Substitutions in a minibinder against a PemK-like protein

Target, a PemK-like protein from Veillonellaceae (possibly one domain of it): MIGWYCIATFPYYDNQNNRNAFKRRPMLVIGQADTSDFVTLPISKVSYRENIDIEYDIAIQIADYPRMQSRSDSYVRTHKQTITHRADITRSVVNVKEEYSDLWLEILSKVEDFQRKLTNTGLE

Starting binder, 86 residues: MESRAVKKVKRQKHRALRKAGIKFYKKVEKPNRKFDEMLMRYGKGSAGKAQRIWNKKVKKLLKVYDRKARKIRRKYGRKIRRVEGQ

In silico complex, binder last:
């Protein structure tokens, strides 16, 4: 699953409408932490431009990446790694590593840069 | 250094591709909804079957998008060459 843009699905009860519903979280799988857990990056639209990280958010333009099926222009947040359990990933959308290799390499470069920054800060 | 005229044609190309991408997204809303309905009804254990059904439907929609995108790229490729004098 490494390299795949996926949808993680989380059931919840919608008290407003008195019904079962799903929370969907788009994410890019960049690695595996262990047998059951992936390392993922969130992909989201940005409601407030002041929250965009100039250095680590990579813009996903609809015109450039149609197979990512974005409703709006979105960002891959390369500085916001998270752990996602395998069972929560319910749909595989596109293999970014294979279909968008230049984007994949740019994303990995930013992840590496961010991790180096964290390590350097810890050694100071 | 790109001329102003070439930059204008490239912006037109980008807008056309974006418009086609939005139309593709709207068409995949139904397969996405059916995927979610299957998960809701049968649980996450149905994800494998739901994925196979989703793949077949989206593959067809993607072929339509790809045909349109090729036409857009050819059209604007010709316009760029004409503006460049080649």

The site on the target spanned strand residues T9, P11, N20 to F22, R24 and T90 to V93, along with a stretch of helix and loop between Q61 and D73. The binder met it with two helices. All structures and outcomes here were computed, and none was confirmed by experiment. Each design was built from and compared with the template, meaning the leading binder at that point, initially the starting one.

1. F24Y with V58A came out behind in the prediction and was not kept. In binder helix 1, F24 had rested against target Q69, whereas Y24 lay against target I62 and P66. In helix 2, the smaller A58 lost the light touch that V58 had made on target Q69. The binder also took a different pose, so the setback could not be traced to one local contact.

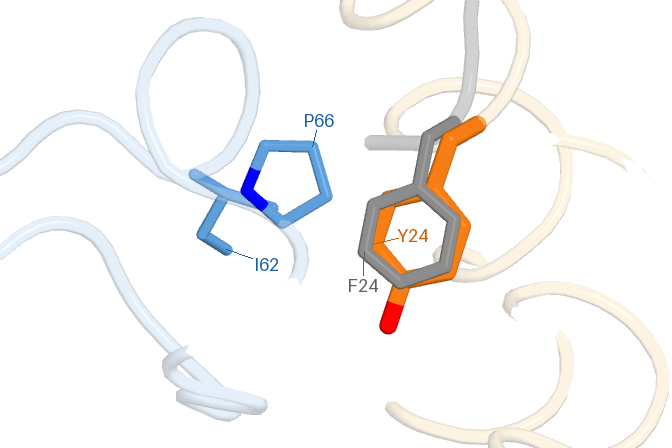
F24Y near target I62 and P66, with the old binder laid onto the new pose, the old side chain gray, the new one orange and target residues blue. Each close-up shows one of several predicted models, with close polar atoms joined by dashes; some don't hold up in repeat predictions, and the text doesn't count them.

2. I22V with D66E scored below the template, which stayed in place. One carbon shorter than isoleucine, V22 in helix 1 only grazed target I62, while E66 in helix 2 kept the salt bridge to target R67. Binder Y25 picked up target I62, but R18 stopped packing against it and F24 left target Q69. Looser cover of the hydrophobic I62 may have contributed, though neither substitution was tested alone.

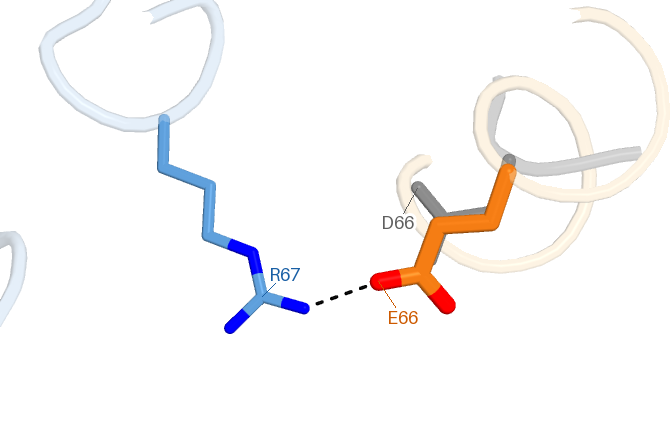
D66E beside target R67.

3. D36N with L62K fell far behind in the prediction and was dropped. In the template, D36 in helix 1 formed salt bridges with target R24 and R91, and L62 in helix 2 lay against target R67. The variant could not be placed reliably, leaving its contacts unknown. Removing a negative charge from two arginines and adding a positive one beside a third were both plausible causes.

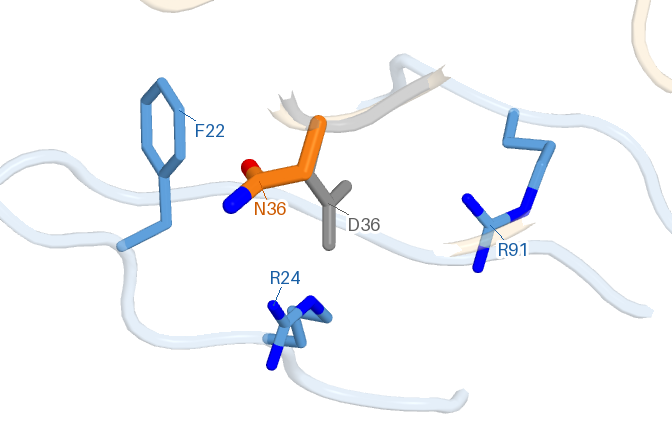
D36N near target F22, R24 and R91, with the variant laid onto the template's pose.

4. F35L with D66E was predicted to weaken binding greatly and was discarded. The ring of F35 in helix 1 had covered target T90 and R91, but leucine merely brushed R91. E66 again paired with target R67. Elsewhere, binder N32, R33 and E37 found new partners, while Y25, L39 and M40 lost target Q69, F22 and A21, respectively. The ring may have helped seat the helix, although a cost from D66E could not be excluded.

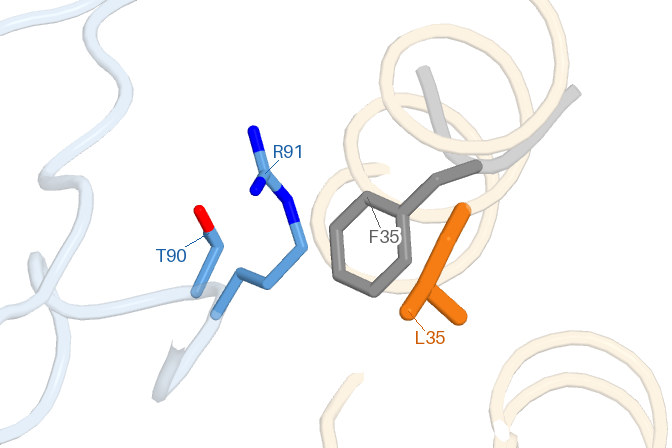
F35L beside target T90 and R91.

5. F24I with D66R scored far below the template and was set aside. I24 lost the contact with target Q69 and found no lasting replacement. R66 turned a salt bridge with target R67 into a close approach of two positive charges, and binder L62 also came away from that arginine. Repulsion was a reasonable inference, but its share could not be separated from the loss at position 24.

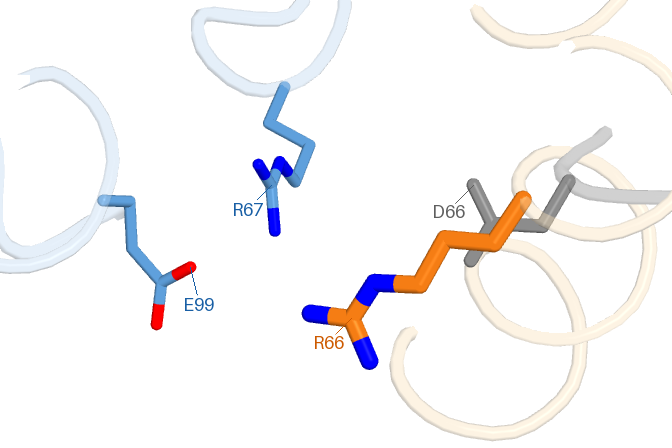
D66R with target R67 and E99.

6. E2L with K13E left the prediction about level, and the template was retained. Binder position 2 lay in a loop near the N terminus and position 13 in helix 1. Neither held a persistent contact with the target before or after, which probably explained why such different chemistry mattered so little.

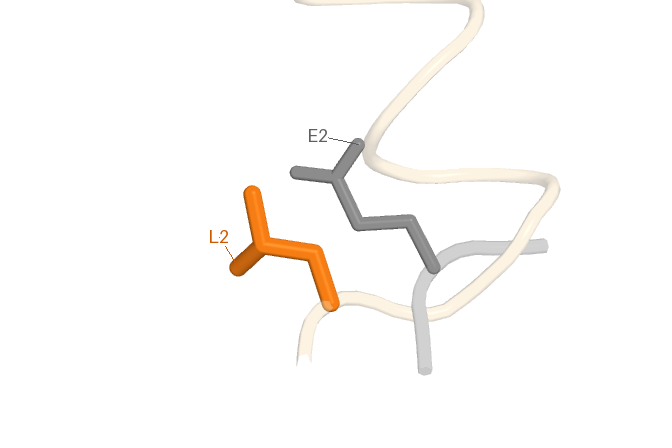
E2L, with no target residue near enough to be drawn.

7. K44F with Y65H came out ahead in the prediction and became the template. K44 in helix 2 had hydrogen-bonded to the backbone of target T9, formed a salt bridge with target D88 and touched T90. F44 exchanged the polar bonds for packing against target T9, P11, F22 and T90, a largely nonpolar patch that should suit an aromatic ring. H65, further along the helix, lay against target P66 as tyrosine had. Binder H14 also gained a hydrogen bond to target Q61, and D36 a contact with target F22. The larger contact change was at position 44, but the gain belonged to the pair.

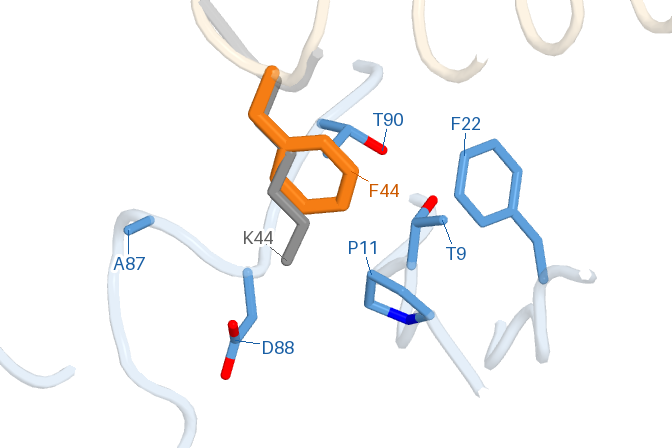
K44F among target T9, P11, F22, A87, D88 and T90.

8. R18E with G21A, both in helix 1, scored about the same as the template and was not adopted. E18 still lay against target I62, but replaced the salt bridge to target D73 with two neighboring negative charges. The added methyl of binder A21 made a fuller contact with target I62 than glycine had. Either the two effects offset each other or both were small.

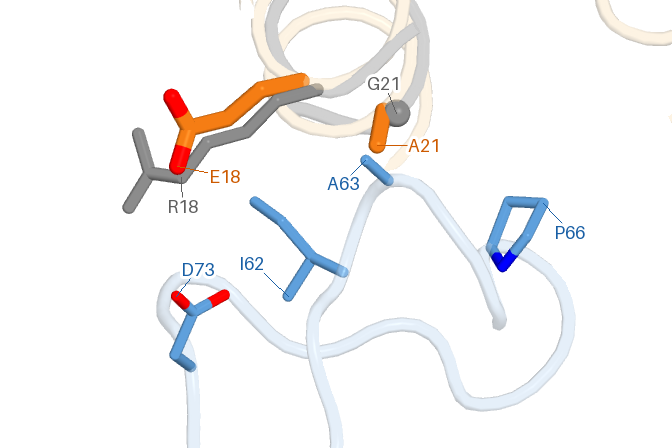
R18E and G21A near target I62, A63, P66 and D73.

9. R18Q with E29Q made little difference to predicted binding, so the template stood. Q18 lost the salt bridge to target D73 and only skimmed I62 and A63, while Q29, also in helix 1, lost a faint contact with target R71. Binder Y25 gained target I62 and N32 hydrogen-bonded to target Q69, as H14, I22 and F24 lost contacts. Together with design 8, this suggested that the D73 salt bridge was dispensable.

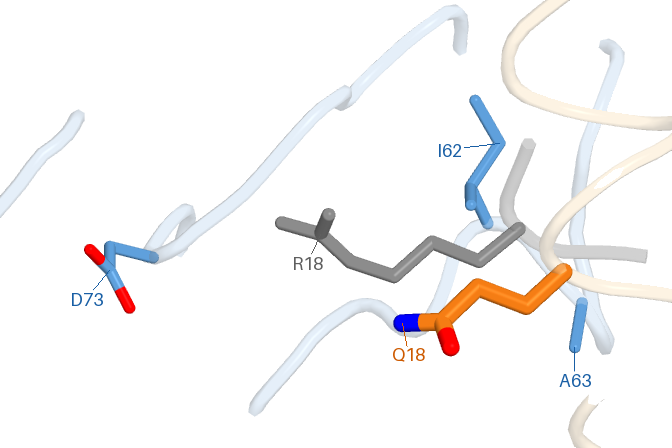
R18Q near target I62, A63 and D73.

10. E2D with F24L was predicted to strengthen binding, and both substitutions were carried forward in a new template. Binder position 2 remained clear of the target. L24 lay against target P66, where F24 had leaned on Q69, and binder Y25 also let go of Q69. An aliphatic side chain could suit the nonpolar proline ring, but F24L was not tested alone, and the contacts did not fully explain the gain.

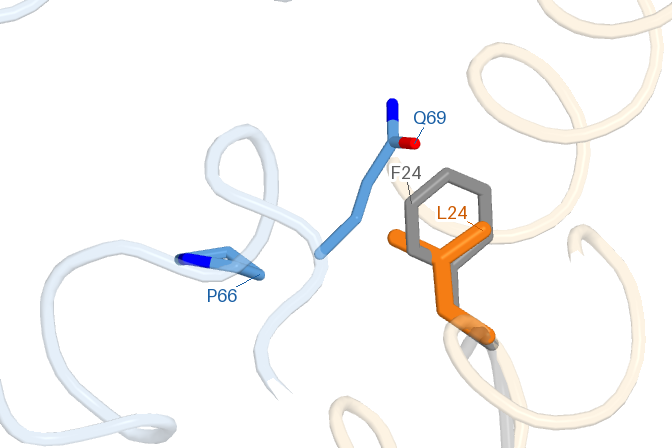
F24L with target P66 and Q69.

11. L24M with V58F came out far behind in the prediction and was rejected. In the template, L24 met target P66 and V58 lightly touched target Q69. No trustworthy pose emerged for the variant. A bulky ring at binder position 58 might have crowded the interface, or the flexible methionine might have fitted less well, but there were no contacts from which to judge.

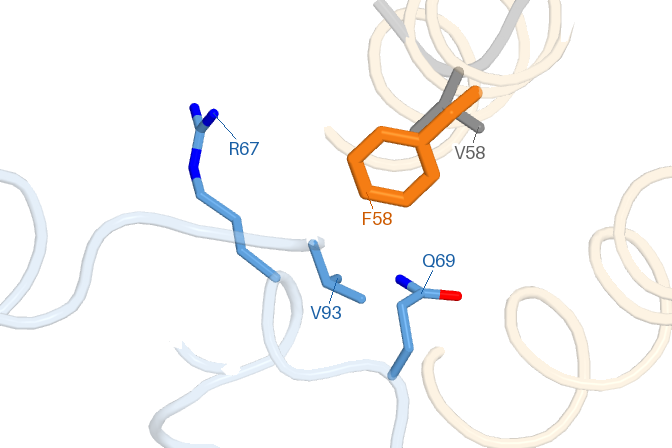
V58F near target R67, Q69 and V93.

12. Q51H with W54Y, both in helix 2, scored well below the template and went no further. H51 preserved the glutamine's contacts with target R91 and S92, including the hydrogen bond to the S92 backbone. W54 had spanned target Q69, R91 and V93, whereas Y54 hydrogen-bonded to Q69 and touched R91 but missed V93. Binder N32 switched from packing to hydrogen bonding with target R91, and D36 lost target F22. The new polar bonds may have been a poor trade for the broad indole surface, though H51 could also have carried a cost.

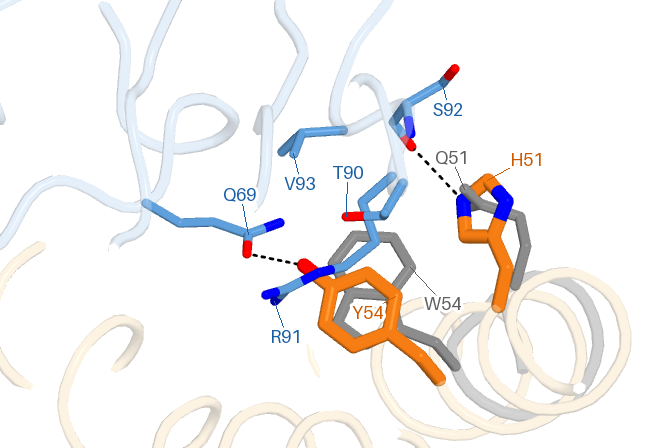
Q51H and W54Y with target Q69, T90, R91, S92 and V93.

13. N32D with W54S was predicted to weaken binding sharply, leaving the template unchanged. D32 in helix 1 formed a salt bridge with target R91, against which asparagine had simply rested, but binder D36 lost its own bridge to that arginine. The small S54 kept none of the tryptophan's contacts, and binder V28 lost target Q69. The design thus appeared to swap one salt bridge for another while giving up substantial packing.

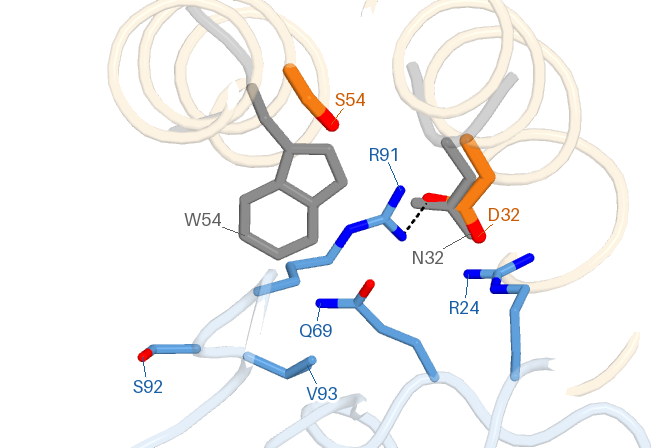
W54S and N32D with target R24, Q69, R91, S92 and V93.

14. R18H with N32Y trailed the template by a wide margin in the prediction and was not kept. H18 retained target I62 but lost A63 and the salt bridge to D73. Y32 lay against target R91, as asparagine had. Binder L24, L39 and M40 lost target P66, F22 and N20, respectively. Designs 8 and 9 had tolerated losing the D73 bridge, so a likelier reading was that one or both new rings disturbed the seating of helix 1.

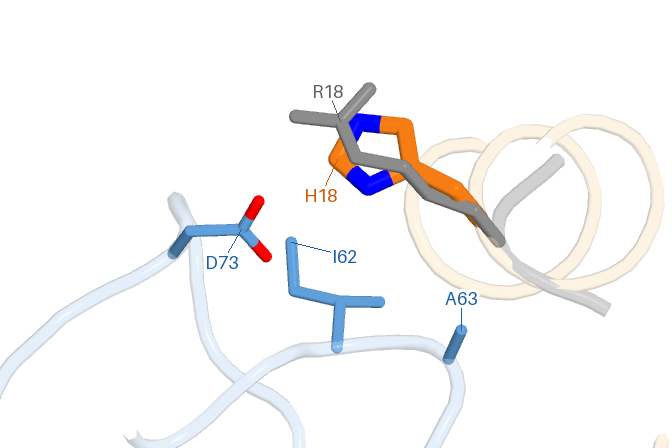
R18H near target I62, A63 and D73.

15. W54I with V58S scored far below the template and was abandoned. Although hydrophobic, I54 held none of the contacts with target Q69, R91 and V93, while S58 grazed Q69 much as valine had. Binder H14, L24 and F44 also lost target Q61, P66 and P11, respectively. Along with designs 12 and 13, this suggested that position 54 needed the size and flat face of tryptophan, although each replacement had come with a second substitution.

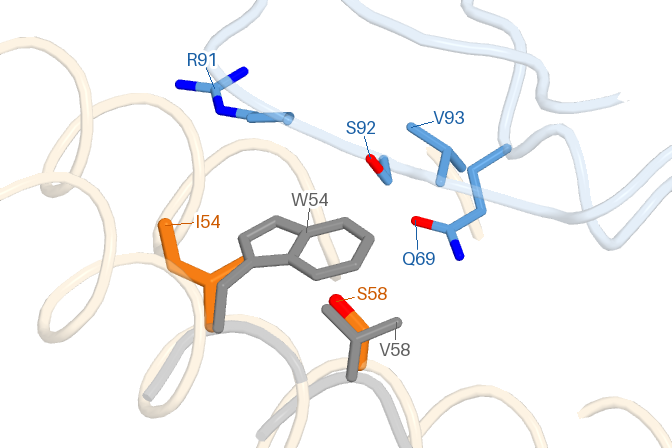
W54I and V58S with target Q69, R91, S92 and V93.

16. Y25F with M40R, both in helix 1, came out roughly even in the prediction and did not replace the template. F25 kept the tyrosine's contacts with target S70 and R71, suggesting that the hydroxyl added little. R40 still touched target F22 but gave up N20 and A21, which methionine had reached. The pair absorbed that loss with no evident cost.

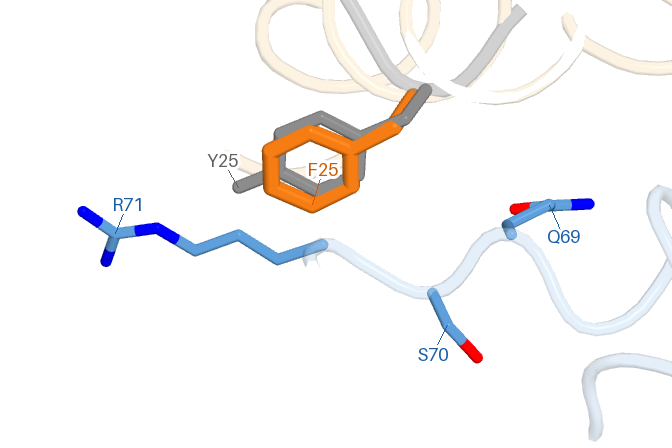
Y25F beside target Q69, S70 and R71.

17. Y25L with M40F was predicted to weaken binding and was not taken up. L25 added target I62 and Q69 to its contacts with S70 and R71, and F40 matched methionine on target N20, A21 and F22. Elsewhere, binder H14 lost its hydrogen bond to target Q61, N32 left target R91, and D36 lost its salt bridge to that arginine. The contacts at the substituted positions did not explain the decline, but the more distant losses might have.

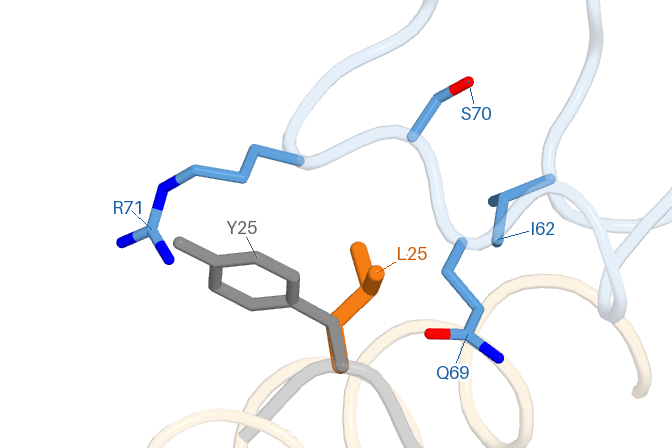
Y25L beside target I62, Q69, S70 and R71.

Design 10 was the best overall. It carried E2D, F24L, K44F and Y65H, scored above the starting binder and had a confidently predicted interface.

Final sequence: MDSRAVKKVKRQKHRALRKAGIKLYKKVEKPNRKFDEMLMRYGFGSAGKAQRIWNKKVKKLLKVHDRKARKIRRKYGRKIRRVEGQ

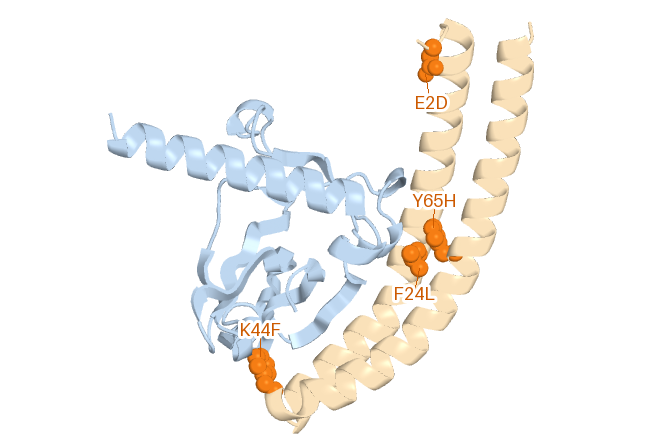
The whole final complex, with the target pale blue, the binder pale orange and side chains that differ from the start as orange spheres.

Since substitutions always came in pairs, the preferences at single positions remained inferences. Over the target's strands, the predictions favored broad aromatic side chains: binder W54 across target Q69, R91 and V93, F35 over T90 and R91, and F44 on the patch of T9, P11, F22 and T90. They also favored acids facing the target's arginines, with binder D36 at R24 and R91, and D66 at R67. Binder Q51 supplied a hydrogen bond to the target S92 backbone. On the target's helical stretch, the favored design used aliphatic side chains, with binder I22 on I62, L24 on P66 and L62 on R67.

Binder positions 2 and 13 appeared permissive, as did the hydroxyl at 25, and the salt bridge from position 18 to target D73 seemed optional. The predictions argued against smaller side chains at binder positions 22, 35 and 54, neutralizing D36, and placing positive charge beside target R67. Designs that replaced binder N32 or V58 also fared poorly, though their partner substitutions may have been responsible. A new contact offered little assurance of better predicted binding when established ones around target R91 were lost.